# Fitting a helical minibinder to a diguanylate cyclase

A leucine stands out from one helix of the target, offering a patch of hydrocarbon between a glutamate at one end of the site and another at the far end. The target is a diguanylate cyclase from Rhodospirillales, possibly a single domain of the full protein, and its partner is an 89-residue minibinder. All structures and binding outcomes here are computed, and none has been checked by experiment.

Target sequence: MKPEEVFASLTAFQQGLAGHFDWLHRWYQAVLNRQDGVKFPDPAACACPFDQWHKNAGGTPFADFPDFAQLAAEHDEVHDKAAQLSGRAQAGLTVTTSDYETLMMSVLSFGATAQSLEREVWKALATVDPLTGLSNRQSMRTHLMGERDRAIRQKLPLSLALADIDHFKKINDGFGHSQGDKVLRAVAAVLKATVRPYDVVYRYGGEEFLLCLPGTNAENGALVLERIRAAIAALELTDDRGTPIPVTATFGIAEINADLSVDDAIELADRALYDGKLGGRNKVVITA

Starting binder: MKKKERIEELIKRVERIMDKILSYLKKFFDIDDDDEKEMTDELDEIKDPFKKKIDDDMSDEELDKLFFQVLVKLEKAYYNFLNRKRKKR

This is the structural model for those sequences.
Amino acid sequence: MKPEEVFASLTAFQQGLAGHFDWLHRWYQAVLNRQDGVKFPDPAACACPFDQWHKNAGGTPFADFPDFAQLAAEHDEVHDKAAQLSGRAQAGLTVTTSDYETLMMSVLSFGATAQSLEREVWKALATVDPLTGLSNRQSMRTHLMGERDRAIRQKLPLSLALADIDHFKKINDGFGHSQGDKVLRAVAAVLKATVRPYDVVYRYGGEEFLLCLPGTNAENGALVLERIRAAIAALELTDDRGTPIPVTATFGIAEINADLSVDDAIELADRALYDGKLGGRNKVVITA
Amino acid sequence: MKKKERIEELIKRVERIMDKILSYLKKFFDIDDDDEKEMTDELDEIKDPFKKKIDDDMSDEELDKLFFQVLVKLEKAYYNFLNRKRKKR
Repeated sequence: MKPEEVFASLTAFQQGLAGHFDWLHRWYQAVLNRQDGVKFPDPAACACPFDQWHKNAGGTPFADFPDFAQLAAEHDEVHDKAAQLSGRAQAGLTVTTSDYETLMMSVLSFGATAQSLEREVWKALATVDPLTGLSNRQSMRTHLMGERDRAIRQKLPLSLALADIDHFKKINDGFGHSQGDKVLRAVAAVLKATVRPYDVVYRYGGEEFLLCLPGTNAENGALVLERIRAAIAALELTDDRGTPIPVTATFGIAEINADLSVDDAIELADRALYDGKLGGRNKVVITA
Repeated sequence: MKKKERIEELIKRVERIMDKILSYLKKFFDIDDDDEKEMTDELDEIKDPFKKKIDDDMSDEELDKLFFQVLVKLEKAYYNFLNRKRKKR
């Protein structure tokens, strides 16, 4: 999904909310001025701006969250309550302070759900790397600590690996950042296609990736990484003129056990990665 | 029915709404103690004039109108807080 499409959906969301709150403000003014013959706004007029946003939002990130459906339900509740009170007032019946407070609580709940939904969309965007589609670094540590705790409880191995694209600065300098982005996407695709469903790949840095391999010791993890390494080395990437862009990556792997924290395991994997770079790159190195 | 009891009830309703507003704001924002104090002070600036304007001689209609005006101000303050915090990020 393109960033401008995400920002456009957020803008449309804000515009739908603004239309709803403008209608609601006019409804409140009618309550305050009903003795002066001020008319309540048409209930259907508010429904159009928000309903139009909601109808068009089905293909946006908002639709992926349960708060999306809840927001529409709460919008309907606000409208239903306001319409009931408007009908009573137009029939010459009393609108009590209790009736008004009840509507106000629905209004507050709608606003809270709107904020929750927007926050969920922003959080999801912040936890996924937009270039590669991999998980980003933001929540990685919490997830890895949970996987470590599970592995210890179940007495199963767990390995962490760091990967770095060899000579990535030279790729950017020689082929441009657009081609560097192509390389990042291609490497990410190999990582995702090769790991198992319960393995997790993170974009750890600009050209660095972290792999979490549950149920996997360092030796078996190195076999997985060797398949990845070979697949990356076999990529047939070219620039716009058909010039080959050779790509390799170097990997360091460490096993977590009861004696190592997540940070300790990352540091060990990083040392193994560094040794691999000194040793000629394009290889998998297991921590000693 | 009694005027004093009705006045106390309306004040409690205002305070309940203020508590709900603060609860939602704290839930959705990483607000520190200074932010919470600022928001509480702004809500109190709406509540305190309401409490001061109440007079035992006011009609029920006058009390209801004052209560409606306070709730409209609280709703506007809530919406303004949501917009202000969104833009700070």

The starting binder meets that leucine, Leu108, with Ile21 and Tyr24 from its first helix and Tyr78 from its third. Its Arg13 and Arg16 pair with target Glu101, and its Arg86 with target Glu118. Each round makes one or more swaps in the baseline, the best design so far.

## Round 1: proline in place of Ile21

The predicted consequence of this swap is greatly weakened binding. Ile21 rests against target Leu108, whereas the proline variant has no reliable placement on the target. Proline lacks the amide hydrogen that a helix needs, so it probably distorts the first helix as well as removing a hydrophobic contact. Isoleucine stays.

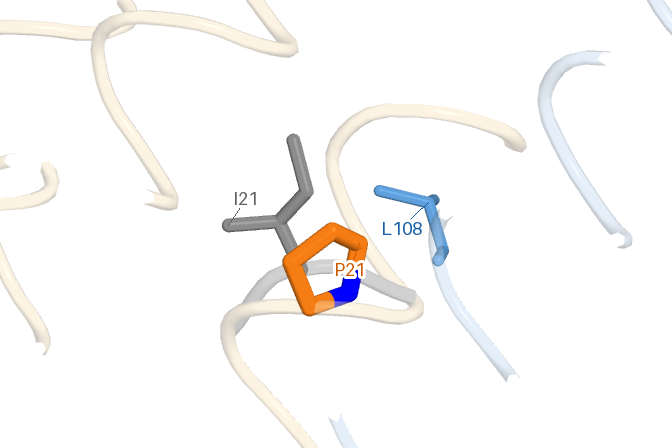
Proline (orange) in place of binder Ile21 (gray), overlaid on the baseline pose beside target Leu108 (blue). The close-ups each come from a single predicted structure, whose polar contacts are dashed; the text goes by what most predictions agree on, which may be fewer bonds.

## Round 2: arginine in place of Ile17

Arginine here renders the binder less potent in its predicted binding. Ile17, on the first helix, lies against target Glu101 and Met104, and after the swap the model finds no convincing complex. Although arginine could in principle pair with the glutamate, a long, charged side chain is probably a poor substitute for a compact nonpolar one beside the methionine. The baseline stands.

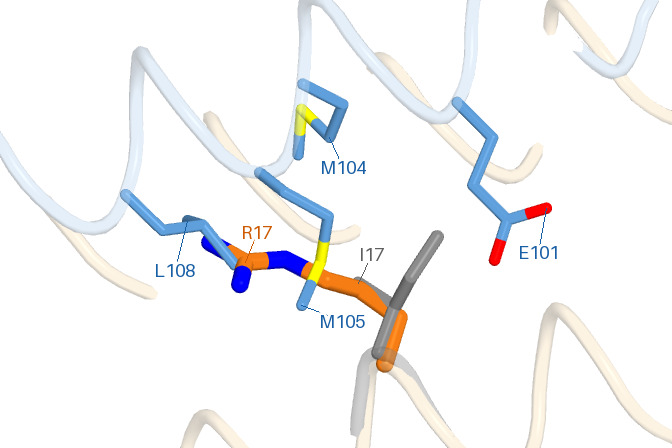
Arginine in place of Ile17, overlaid on the baseline pose with target Glu101, Met104, Met105 and Leu108.

## Round 3: lysine in place of Leu10, histidine in place of Phe67, lysine in place of Arg86

Built from the baseline, this variant is predicted to be the weaker binder. Leu10 and Phe67 converge on target Thr97 from the first and third helices, while Arg86 forms a salt bridge with target Glu118. The variant's position is too uncertain to assign new contacts. More polar side chains around Thr97 may loosen the packing, but no single swap can be blamed, and none is kept.

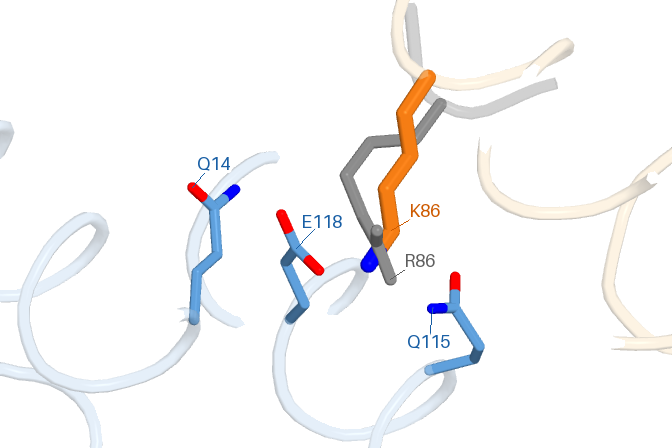
Lysine in place of Arg86, overlaid on the baseline pose with target Gln14, Gln115 and Glu118.

## Round 4: valine in place of Phe67

The computed consequence is weakened binding. The phenylalanine ring reaches target Thr97, and with valine no dependable binding arrangement emerges. Hydrophobicity alone appears insufficient here: valine is much shorter, and its branching next to the backbone is less favorable in a helix. Phe67 remains.

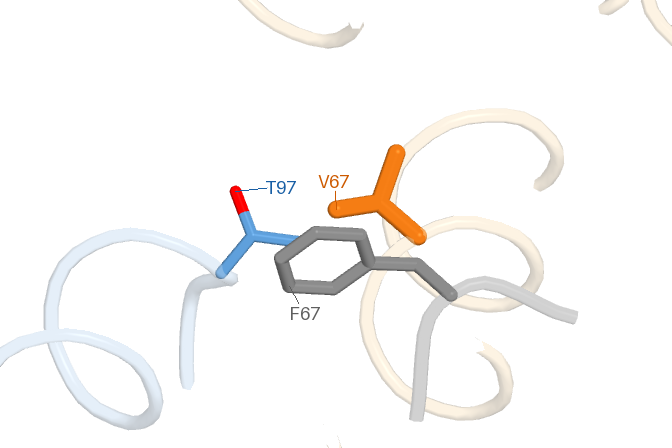
Valine in place of Phe67, with target Thr97.

## Round 5: tyrosine in place of Arg13, glutamate in place of Lys27, arginine in place of Gln69

These swaps render the binder less potent at binding the target, as modelled. Arg13 hydrogen-bonds to target Thr97 and forms a salt bridge with Glu101. Binder Lys27 has no lasting partner on the target, and Gln69 only grazes target Leu32. The variant cannot be placed with confidence. A bulky ring may fit poorly among the polar neighbors of position 13, though the other swaps could also contribute. All three are dropped.

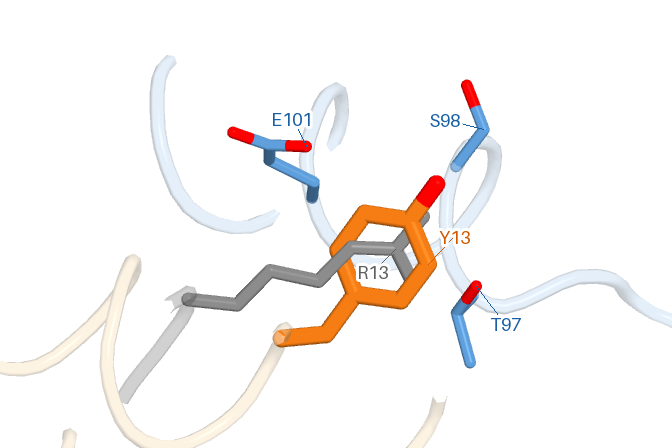
Tyrosine in place of Arg13, with target Thr97, Ser98 and Glu101.

## Round 6: isoleucine in place of Val72

Set against the baseline, this variant is predicted to be by far the stronger binder. Valine and isoleucine both press on target Tyr28 from the third helix, and the extra carbon plausibly fills the space beside the ring more completely.

The interface also adjusts elsewhere. Binder Ile17 reaches target Leu108, and binder Lys65 settles against target Leu32 and hydrogen-bonds to its backbone. Binder Phe68 leaves target Thr96 and Thr97, and binder Leu71 leaves target Tyr100. The large gain may therefore reflect a change in seating as well as local fit. This variant becomes the baseline.

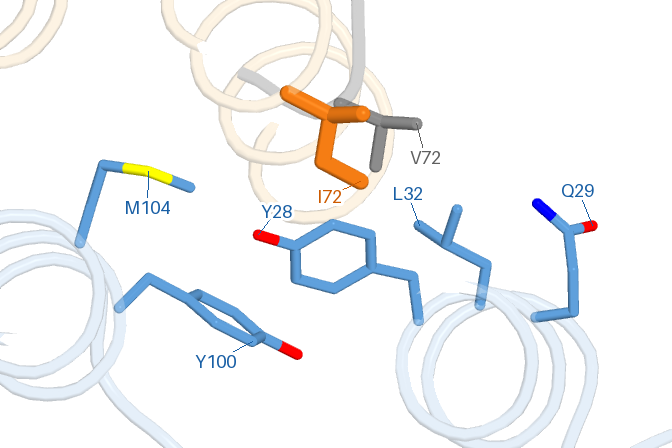
Isoleucine in place of Val72, with target Tyr28, Gln29, Leu32, Tyr100 and Met104.

## Round 7: alanine in place of Lys65

The expected consequence is preserved binding. Alanine gives up both the packing against target Leu32 and the hydrogen bond to its backbone, while binder Lys20, Phe28 and Leu71 pick up target Leu108, Gln115 and Tyr100, respectively. The lysine's hydrogen bond is thus unlikely to explain the previous gain, perhaps because water competes well for such a flexible, charged group. The baseline keeps Lys65.

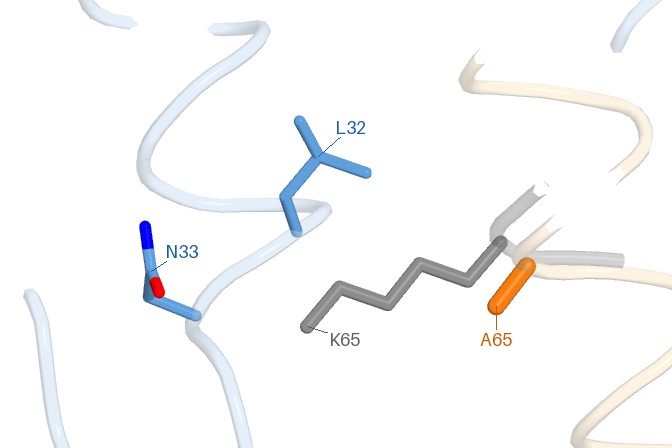
Alanine in place of Lys65, with target Leu32 and Asn33.

## Round 8: phenylalanine in place of Lys76

This swap leaves the binder neither more nor less potent in predicted binding. Lys76, on the third helix, only brushes target His25, whereas phenylalanine lies against it. Other contacts shift both ways: binder Ile72 gains target Leu32, for example, while binder Ile17 loses target Glu101 and Met104. These changes may offset one another, and the swap is not adopted.

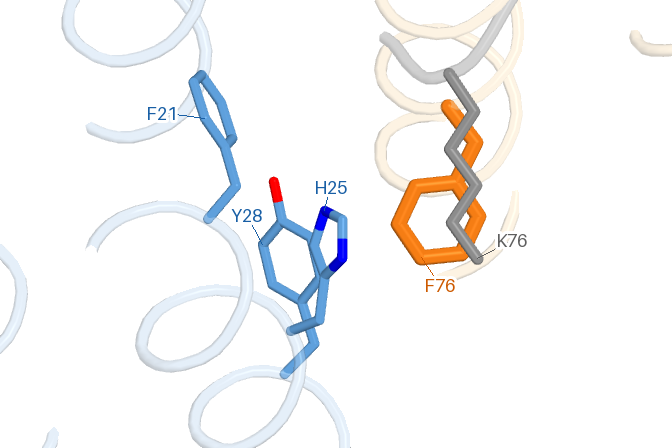
Phenylalanine in place of Lys76, with target Phe21, His25 and Tyr28.

## Round 9: histidine in place of Phe68

Made from the baseline, the histidine variant is modelled as much the weaker binder. Phe68 projects from the third helix into a hydrophobic cluster of target Trp27, Tyr28, Val31, Leu32 and Tyr100. With histidine, no trustworthy pose is found. Its smaller ring carries nitrogens that need hydrogen-bond partners, which probably makes burial in this cluster costly. Phe68 is retained.

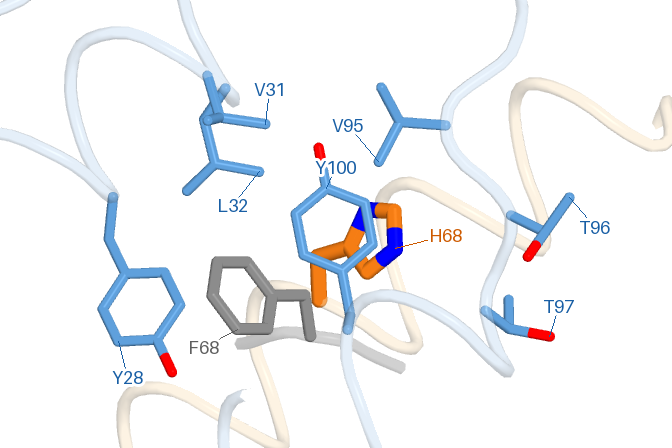
Histidine in place of Phe68, with target residues including Tyr28, Val31, Leu32 and Tyr100.

## Round 10: serine in place of Arg13, phenylalanine in place of Tyr78, lysine in place of Arg86

The predicted consequence of these swaps is strengthened binding. Ser13 exchanges the arginine's salt bridge with target Glu101 for a hydrogen bond. Phe78, lacking the tyrosine hydroxyl, keeps target Leu108 and also lies against Ala112. Lys86 forms a salt bridge with target Glu118, which Arg86 only skims in the baseline.

Closer nonpolar packing and a better placed charge are both plausible causes, but their shares cannot be separated. Lys86 also appears in the unsuccessful combination of round 3, so it guarantees no gain. All three swaps enter the new baseline.

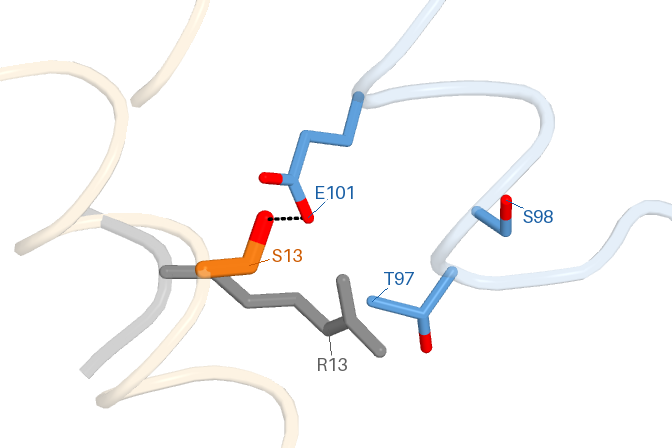
Serine in place of Arg13, with target Thr97, Ser98 and Glu101.

## Round 11: phenylalanine in place of Arg6, tyrosine in place of Phe29, arginine in place of Phe68

Together these render the binder less potent in computed binding. Position 6 hardly reaches target Thr97 with either side chain. In a binder loop, Tyr29 trades packing against target Gln115 and Ser116 for a hydrogen bond to Gln115.

Arg68 still touches target Val31, Leu32 and Tyr100, but loses Trp27, Tyr28 and Leu103 and brings its positive charge near target Arg34. Given the histidine result, this swap is the likeliest cause, although it is not tested alone. The baseline is unchanged.

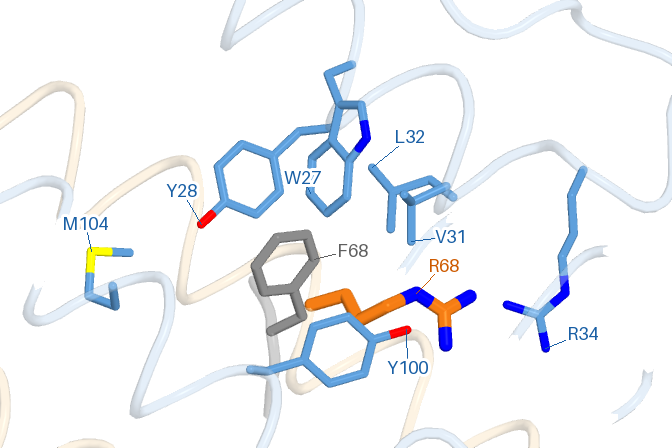
Arginine in place of Phe68, with target Trp27, Tyr28, Val31, Leu32, Arg34, Tyr100 and Met104.

## Round 12: valine in place of Ile31

Compared with the baseline, this variant is predicted to bind neither more strongly nor more weakly. Neither side chain at this loop position makes lasting contact with the target. Hydrogen bonds from binder Glu75 to target Tyr28 and from binder Tyr79 to target Gln115 disappear without evident cost, suggesting that they contribute little. Ile31 stays.

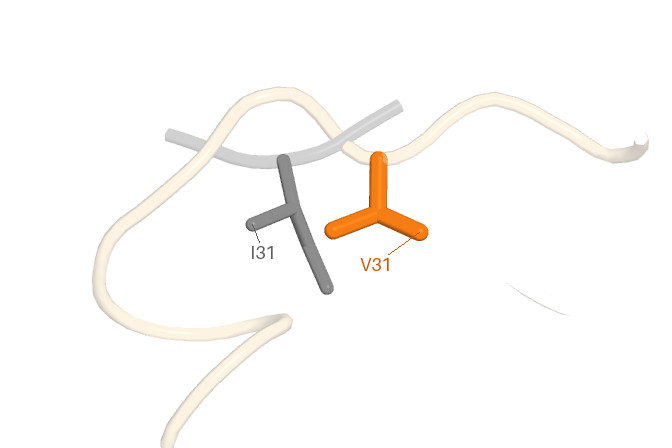
Valine in place of Ile31, with no target residue near enough to be drawn.

## Round 13: lysine in place of Phe81

The modelled consequence is preserved binding. Although position 81 belongs to the third helix, neither phenylalanine nor lysine steadily engages the target, which probably explains why so large a chemical change is tolerated. Shifts elsewhere, including binder Phe78 parting from target Ala112, have no clear net effect. The swap is not carried forward.

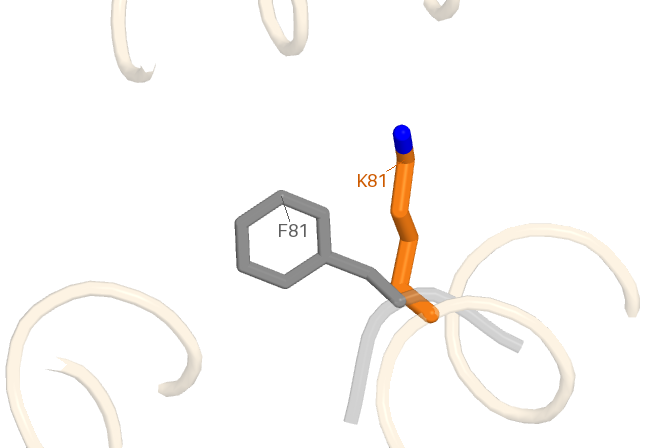
Lysine in place of Phe81, with no target residue close enough to show.

## Round 14: alanine in place of Lys65

On the present baseline, alanine leaves the binder's predicted potency about the same. Lys65 now leans on target Leu32 without a backbone hydrogen bond, and alanine keeps only a glancing contact. As in round 7, the long side chain appears dispensable, but removing it brings no advantage and the baseline holds.

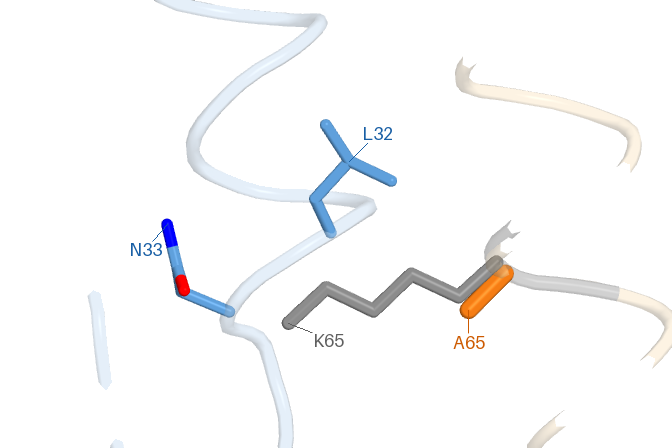
Alanine in place of Lys65, beside target Leu32 and Asn33.

## The resulting design

The best design is that of round 10, which is predicted to bind far better than the start. It carries serine in place of Arg13, isoleucine in place of Val72, phenylalanine in place of Tyr78 and lysine in place of Arg86.

Final binder: MKKKERIEELIKSVERIMDKILSYLKKFFDIDDDDEKEMTDELDEIKDPFKKKIDDDMSDEELDKLFFQVLIKLEKAFYNFLNRKKKKR

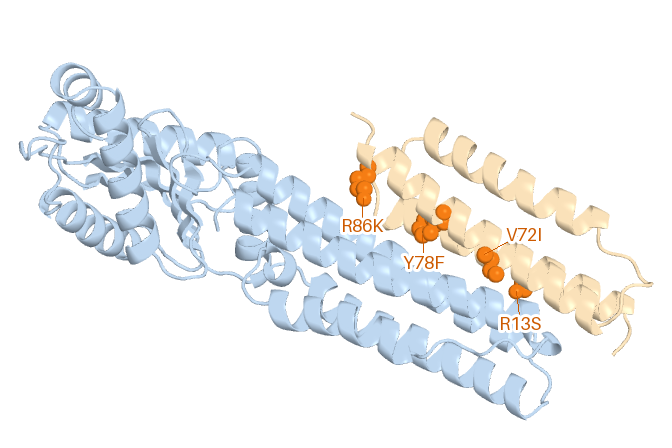
The whole final complex, with the target in pale blue, the binder in pale orange and the side chains that differ from the start as orange spheres.

## What this target wants from a binder

The predictions favor a closely fitted hydrophobic face on the binder's first and third helices. On the third, they favor phenylalanine at 68 for the target cluster around Trp27, Tyr28 and Tyr100, isoleucine at 72 against target Tyr28, and a large ring at 67 beside target Thr97. On the first, they favor isoleucines at 17 and 21, which together cover target Met104, Met105 and Leu108.

Around this core, the favored combination has a small hydrogen-bonding residue at 13 for target Glu101, a nonpolar ring at 78 for target Leu108 and Ala112, and lysine at 86 for target Glu118, though these are supported only as a set. The swaps tried at binder positions 31, 65, 76 and 81 make little predicted difference.

The predictions argue against proline within the first helix, polar or charged side chains at 17 and 68, and shrinking position 67 to valine. In the core, they favor keeping the nonpolar chemistry and refining its shape.